A nanobody against a Rhodobacterales DUF6455 protein

A tyrosine sits at the very end of the target chain, offering an aromatic ring and a hydroxyl group beside a patch of leucines and aspartates. The target is a DUF6455 domain-containing protein from Rhodobacterales, and the binder is a nanobody of 124 residues. Every structure here, and every gain, loss or tie, is a computational estimate rather than a measurement.

Target sequence: MSEDAHRAYHEHLLGRMADVLGLDLDLEVDLTRLSRAQVERAVKRCMQCPDPSGCEIWLEEHGAGTDEAPQLCMNKALLEHLRDSY

Starting nanobody: EVQLVESGGGLVQPGGSLTLSCAASGFIFSILNFAWYRQAPGKKRELVAGILSRGTAMYMDSVKGRFTISRDNAKNSVYLQMNSLRAEDTAVYYCATRVWYVPPSRIPYGLELWGQGTLVTVSS

Predicted structure:
Amino acid sequence: MSEDAHRAYHEHLLGRMADVLGLDLDLEVDLTRLSRAQVERAVKRCMQCPDPSGCEIWLEEHGAGTDEAPQLCMNKALLEHLRDSY
Amino acid sequence: EVQLVESGGGLVQPGGSLTLSCAASGFIFSILNFAWYRQAPGKKRELVAGILSRGTAMYMDSVKGRFTISRDNAKNSVYLQMNSLRAEDTAVYYCATRVWYVPPSRIPYGLELWGQGTLVTVSS
Repeated sequence: MSEDAHRAYHEHLLGRMADVLGLDLDLEVDLTRLSRAQVERAVKRCMQCPDPSGCEIWLEEHGAGTDEAPQLCMNKALLEHLRDSY
Repeated sequence: EVQLVESGGGLVQPGGSLTLSCAASGFIFSILNFAWYRQAPGKKRELVAGILSRGTAMYMDSVKGRFTISRDNAKNSVYLQMNSLRAEDTAVYYCATRVWYVPPSRIPYGLELWGQGTLVTVSS
């Protein structure tokens, strides 16, 4: 997998994770609640995930939505903080 | 397949009100986030308001206090109540969402979906 494909894959996993938690990172950026730099760091954390396949399984299992990110998620703290600030 | 259909646009005087509707069909509506965007002639499309799957509403400063976004999961619909309309609110208004898709390749991606738009004209 090329570096661009690896990044794109994790961008989409992060986007799916945000959706499952009832968040929208693009809207957060458009509303200036989140910076592009913060999103870039979140993507880089996601790319360091030790178990992307486990993330995919978790996302399929929680497609109807949930309130808590999985323990494996490198962005759990960020995502749950954004959710809790509502 | 998700389809988005906007309605409710029209001609209104300054200070007037309109309610826009966005009917969504296809995937599970309740897990989707929605946004209203608008595009005035010769201008770039801009965010107006967004609503998250759990109902949290978000607004650009230019419309805060005048516009209210809401959703009705039972009717698979998103609404934009527009009050105290001004000439600068004249635009084509679009409803948008992102639908996540897992194809046979098993690399998920987001599909950005837009309606055809509904025209709002605010004029004396």

Numbering runs sequentially along each chain, without an antibody scheme. At the start, the binder's Leu52 and Met58, both in the CDR2 loop, rest against that tyrosine, Tyr86, while framework Leu47 covers target Asp30 and Leu31. Asn33 in CDR1 meets target Leu23 and Asp24. In CDR3, Arg98 pairs with target Asp26, and Trp100 and Pro108 lie along the target helix bearing Tyr9 and His12. All replacements are in the binder.

If M58R is tested, it is predicted to come out far ahead of the starting design. The methionine lies against target Leu31 and Tyr86. Arginine keeps both, reaches target Leu27 and forms a hydrogen bond to Tyr86. Its hydrocarbon stem probably suits the leucines while its polar tip suits the tyrosine. This variant becomes the running best.

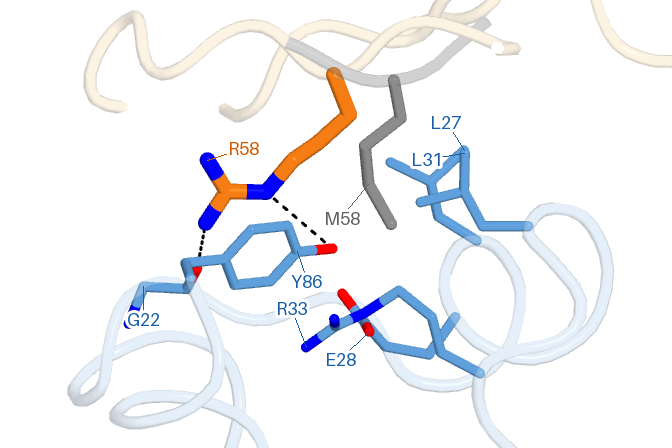
M58R, with the old side chain in gray, the new one in orange and target residues, including Leu27, Leu31 and Tyr86, in blue. These views use one predicted model apiece and draw its polar contacts as dashes; the text counts only contacts that most of the models share.

With Y59L, the binder is predicted to grip the target worse. Tyrosine and leucine alike only graze target Leu31 from this CDR2 position, but the binder's Leu52 loses its contact with target Leu23. The ring may therefore help hold the loop in shape, and Tyr59 stays.

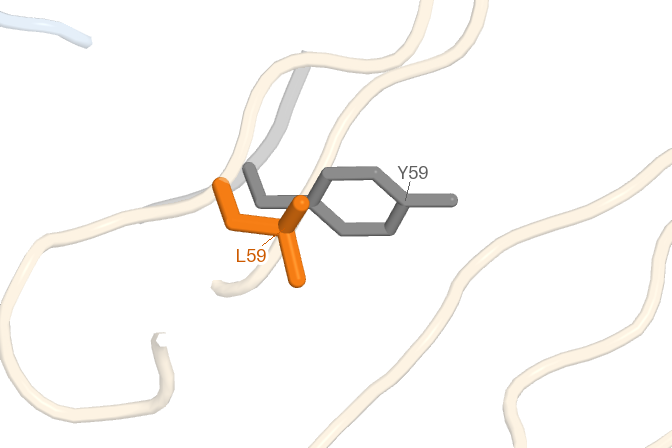
Y59L, with no target residue near enough to be drawn.

Computed against the running best, R58L is strongly negative for binding. Leucine still fits against target Leu27 and Leu31, but it gives up both the contact and the hydrogen bond with Tyr86. Covering the leucine patch alone appears insufficient, so Arg58 is kept.

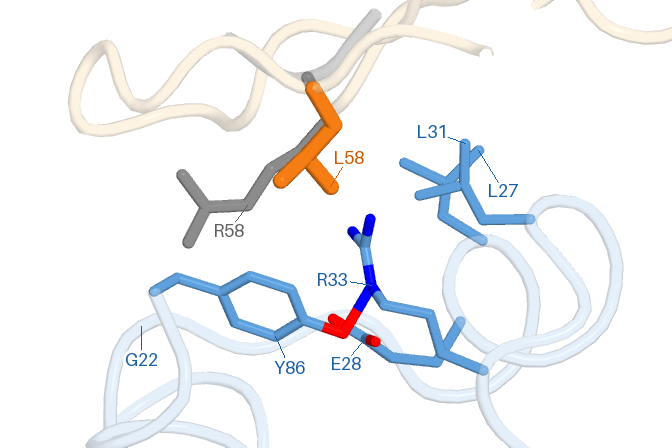
R58L among target residues including Leu27, Leu31 and Tyr86.

Binding after R106G is predicted to be stronger. Neither arginine nor glycine makes lasting contact with the target from this CDR3 position, so the contacts do not explain the gain. Glycine allows backbone angles that other residues resist, which might help the loop settle. Gly106 joins Arg58 in the running best.

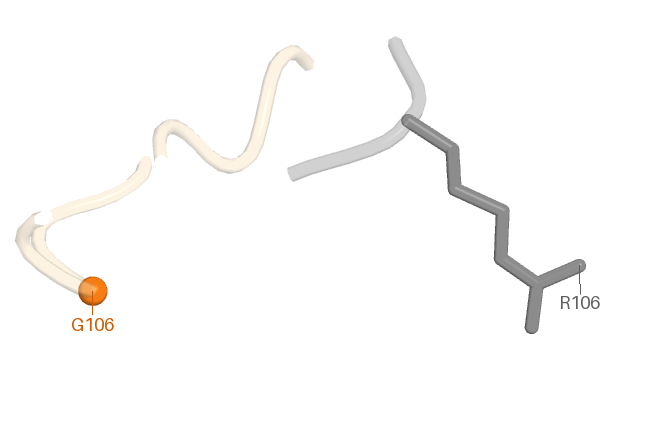
R106G, with the old binder laid onto the new pose and no target residue near enough to be drawn.

R54L yields a binder expected to grip about as firmly as the running best. In that design, Arg54 of CDR2 forms a salt bridge with target Asp19 and hydrogen bonds to the backbones of Asp19 and Gly63. Leucine trades these for contact with target Ala64, while the binder's Asn33 gains a hydrogen bond to target Asp19 and its Arg58 gains one to the backbone of target Gly22. The exchanges may roughly cancel, and the replacement is not adopted.

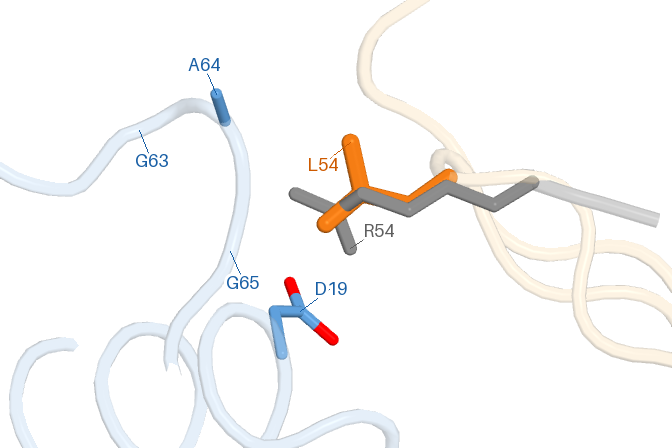
R54L with target Asp19, Gly63, Ala64 and Gly65.

The predicted binding outcome for R54S/R58M/V102G/P108V, relative to the running best, is a large loss. The variant cannot be placed reliably on the target, so its new contacts are unknown. It removes the arginines that bond to target Asp19 and Tyr86, a valine that brushes target His12 and the proline resting on Tyr9 and His12. Methionine has already fared poorly at position 58, making it a suspect, but its share cannot be separated here. The set is dropped.

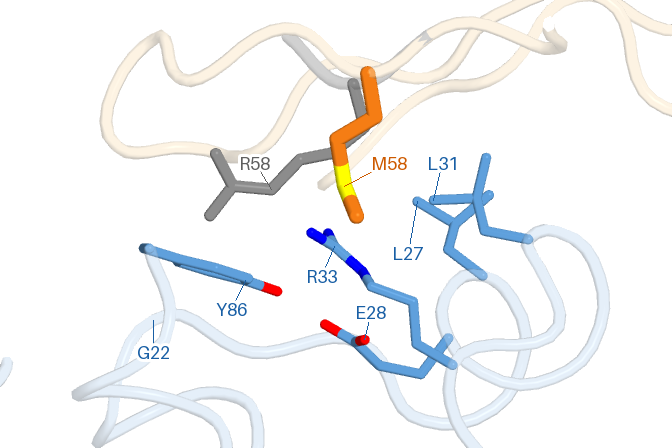
The R58M replacement of this variant, with target residues including Leu27, Leu31 and Tyr86.

If N33R/L52K/R54H/R58Y is tested, it is expected to fall far behind the running best. Beforehand, Asn33 hydrogen bonds to target Asp24, Leu52 lies on target Gly22 and Leu23, and the arginines engage target Asp19 and Tyr86. No dependable arrangement emerges afterward. Long, charged side chains at 33 and 52 may fit this close surface badly, though losing Arg58 could be damaging enough alone. None of these is kept.

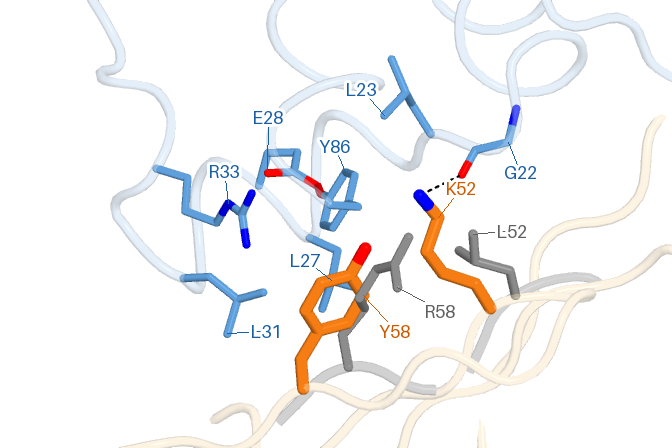
R58Y and L52K with target residues including Gly22, Leu23, Leu31 and Tyr86.

With G50A, the modelled grip on the target is worse. Gly50 in CDR2 only skims target Leu27, and alanine's methyl group makes fuller contact, but the binder's Leu52 comes away from target Gly22. The likely reading is that the space is tight, so even a small addition displaces a neighbour. Glycine stays.

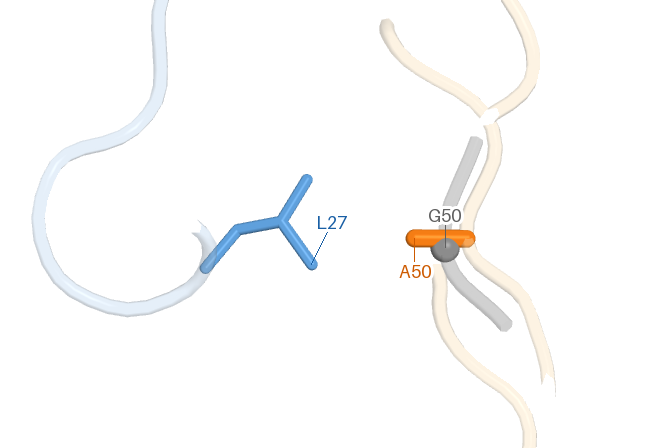
G50A beside target Leu27.

Computed against the running best, R58I comes out heavily negative for binding. Like leucine, isoleucine retains target Leu27 and Leu31 and loses Tyr86; the binder's framework Met60 also parts from Leu31. Methionine, leucine and isoleucine all lack arginine's hydrogen bond to Tyr86, which suggests that a long reach ending in a polar group is what matters. Arg58 remains.

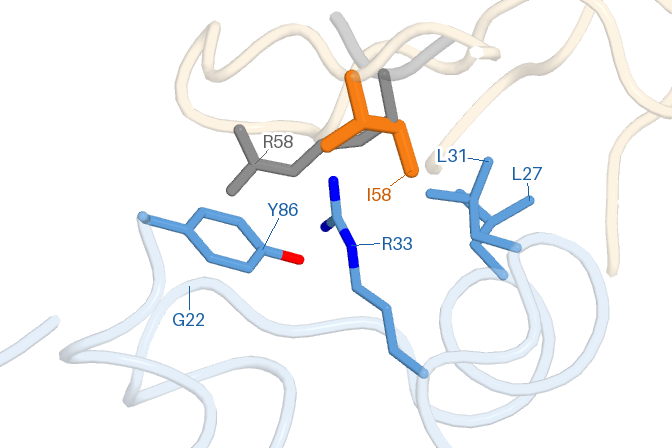
R58I with target Gly22, Leu27, Leu31, Arg33 and Tyr86.

Predicted binding after L52T is much weaker. Leucine spans target Gly22 and Leu23, whereas the shorter, more polar threonine reaches only Leu23. The binder's Met60 loses target Leu31, and a new contact between its Arg54 and target Gly65 evidently does not compensate. A glycine leaves the target backbone exposed, and leucine probably covers it better. Leu52 is retained.

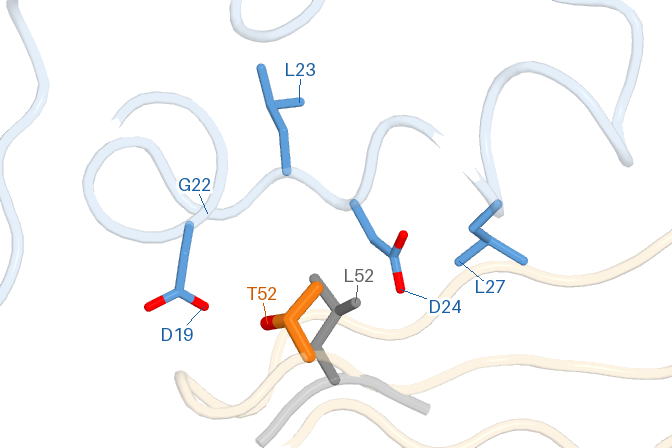
L52T with target Asp19, Gly22, Leu23, Asp24 and Leu27.

W100N yields a binder predicted to hold the target less firmly than the running best does. The tryptophan lies against target Glu11 and His12, while asparagine instead hydrogen bonds to target Asp24. Elsewhere, binder Leu52 gains contact with Asp24, Arg98 settles against Asp26 and Tyr109 bonds to Glu11, but Ile107 leaves target Ala5. These additions seem not to repay the loss of a broad ring against the helix, so Trp100 stays.

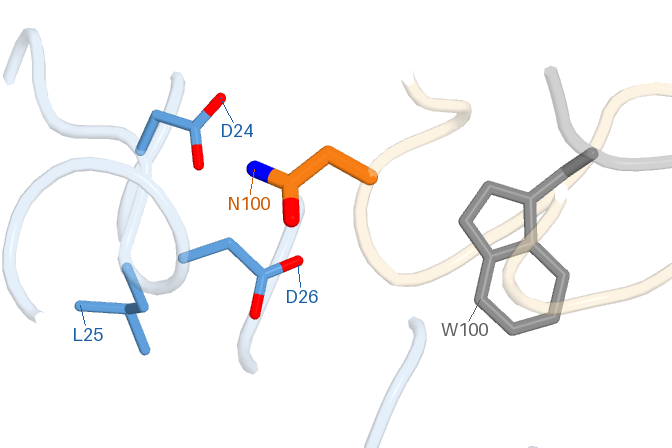
W100N, with the old binder laid onto the new pose, near target Asp24, Leu25 and Asp26.

For G50L/L52S/W100Q/V102W, the computed outcome against the running best is a large loss of binding. The original residues meet target Leu27, the Gly22 and Leu23 loop, and the helix at Glu11 and His12; the variant has no trustworthy bound structure to compare. Enlarging Gly50, shrinking Leu52 and removing the Trp100 ring each echo an earlier setback, while the effect of V102W is unknown. The variant is set aside.

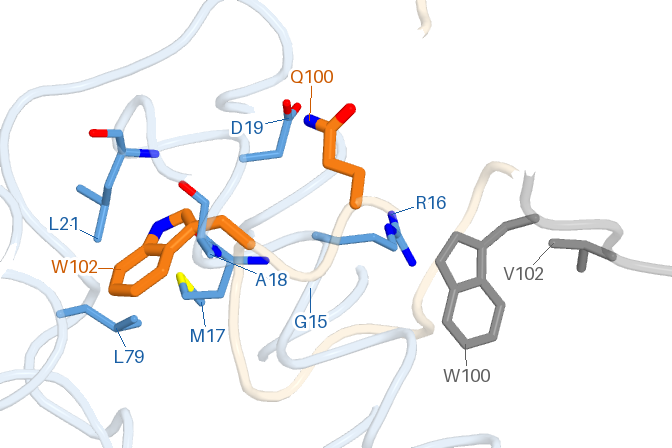
V102W and W100Q, with the variant laid onto the earlier design's pose, near target residues including Gly15, Arg16 and Asp19.

If R54Y/R98K/W100T/I107F is tested, the prediction is that it finishes far behind the running best. It alters the residues forming salt bridges to target Asp19 and Asp26, along with those resting on target Ala5, Glu11 and His12. Its position on the target is too uncertain to read contacts from. Disturbing so much of CDR3 is a plausible cause, but no single replacement can be blamed, and none is carried forward.

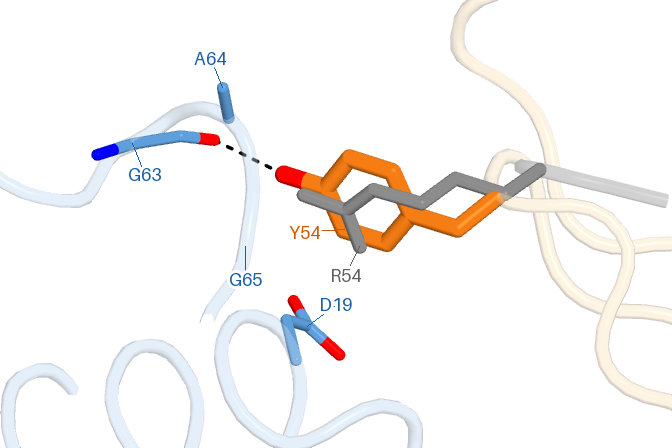
R54Y with target Asp19, Gly63, Ala64 and Gly65.

With N33R/L52Y/W100I/P108D, the binder is expected to grip far worse. Asn33 and Leu52 normally meet the target loop from Gly22 to Asp24, and Trp100 and Pro108 meet the helix around His12. Again the new complex is unresolved. Bulkier residues may crowd the loop, and aspartate may be a poor substitute for proline against target Tyr9. The running best is unchanged.

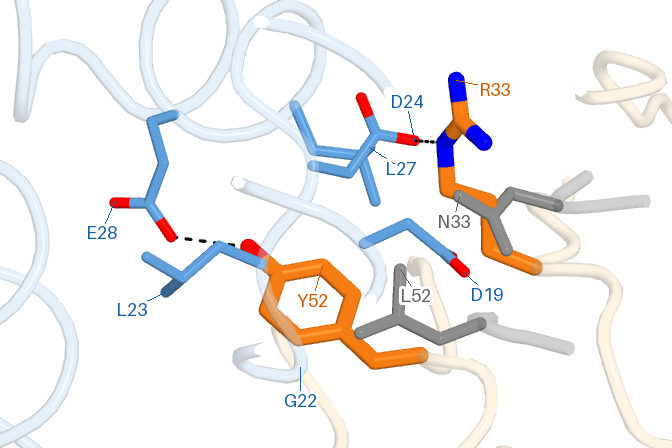
L52Y and N33R with target residues including Gly22, Leu23 and Asp24.

Computed against the running best, R54I/R98K/W100T/G106E is sharply negative for binding. Ile54 only grazes target Asp19 and Gly22, and Glu106, like glycine, finds no steady partner. Lys98 keeps the salt bridge to target Asp26 but sits near the like charge of target Arg36. Thr100 gives up target Glu11 and His12 for a faint touch on Asp26, and Ile107 loses target Ala5. Binder Leu52 does gain target Asp24, and new hydrogen bonds link Arg58 to the target's Gly22 backbone and the Tyr101 backbone to His12. The missing ring and the charge repulsion may both contribute, and the set is discarded.

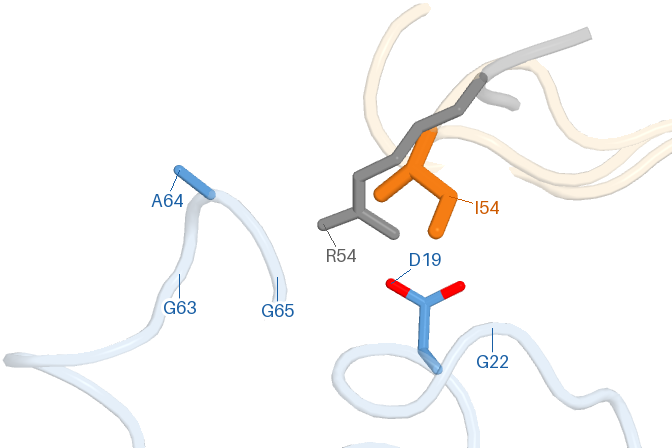
R54I with target Asp19, Gly22, Gly63, Ala64 and Gly65.

Binding after R54N/R58M/S105G/P108L is modelled as far weaker. Ser105 has no regular partner, but Arg54 bonds to target Asp19 and Gly63, Arg58 bonds to target Tyr86, and Pro108 rests on target Tyr9 and His12. No reliable picture of the new contacts is available. As in the earlier set that changed both 58 and 108, losing Arg58 is a likely contributor and obscures the proline's own worth. Nothing is carried forward.

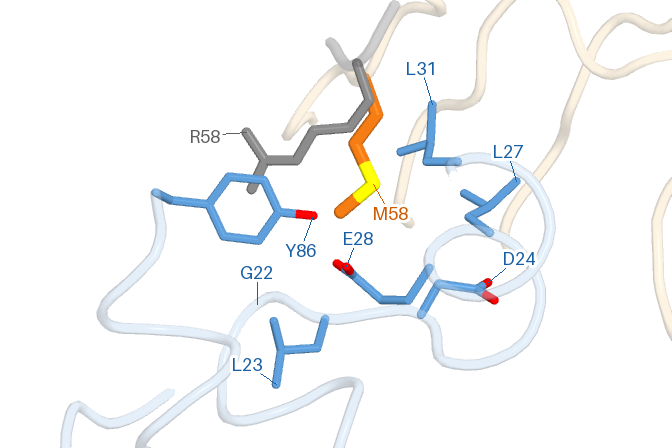
The R58M replacement of this variant, with target residues including Leu23, Leu27, Leu31 and Tyr86.

I31S/R54N/Y101I/G110K yields a binder predicted to grip more firmly than the running best. Positions 31 in CDR1 and 101 in CDR3 have no lasting target contact before or after. Asn54 gives up arginine's bonds to target Asp19 and Gly63 and merely brushes Gly22. In CDR3, Lys110 forms a salt bridge with target Asp26 where glycine had no partner, and Arg98 now also lies against that aspartate. Added positive charge at Asp26 is an appealing explanation, though no variant isolates it. All four replacements are kept.

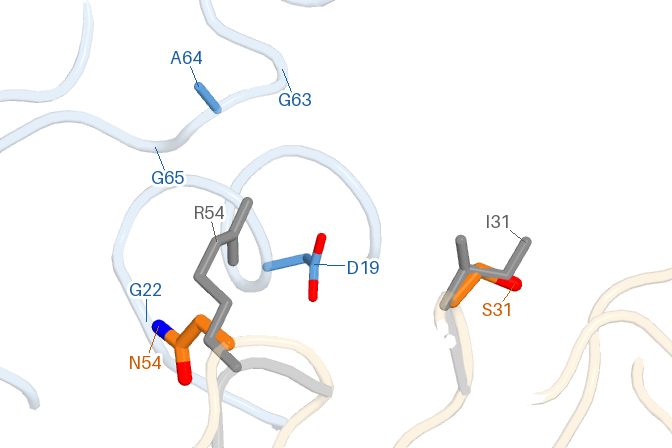
R54N and I31S with target residues including Asp19, Gly22 and Gly63.

This variant is the best overall. It carries I31S/R54N/M58R/Y101I/R106G/G110K, has a confidently modelled interface and is predicted to bind far better than the start.

Final nanobody: EVQLVESGGGLVQPGGSLTLSCAASGFIFSSLNFAWYRQAPGKKRELVAGILSNGTARYMDSVKGRFTISRDNAKNSVYLQMNSLRAEDTAVYYCATRVWIVPPSGIPYKLELWGQGTLVTVSS

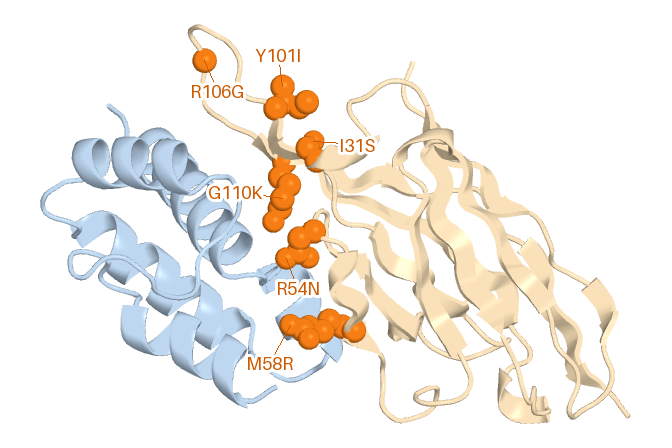
The whole final complex, with the target in pale blue, the binder in pale orange and side chains that differ from the start as orange spheres.

The predictions favor, most clearly, arginine at binder position 58, lying across target Leu27 and Leu31 and hydrogen bonding to Tyr86. They also favor leucine at 52 over target Gly22, tryptophan at 100 against target Glu11 and His12, glycine at 50, tyrosine at 59, and glycine over arginine at 106. The best design sets Arg98 and Lys110 against target Asp26, while position 54 can do without its salt bridge. Other contacts are present but untested singly: binder Asn33 with target Asp24, framework Tyr37, Leu47 and Met60 around target Asp30 and Leu31, and binder Ile107 and Pro108 along the target helix from Ala5 to His12. The predictions advise against purely hydrophobic side chains at 58, added bulk at 50, and small polar residues at 52 or 100, even when such replacements bring new contacts elsewhere.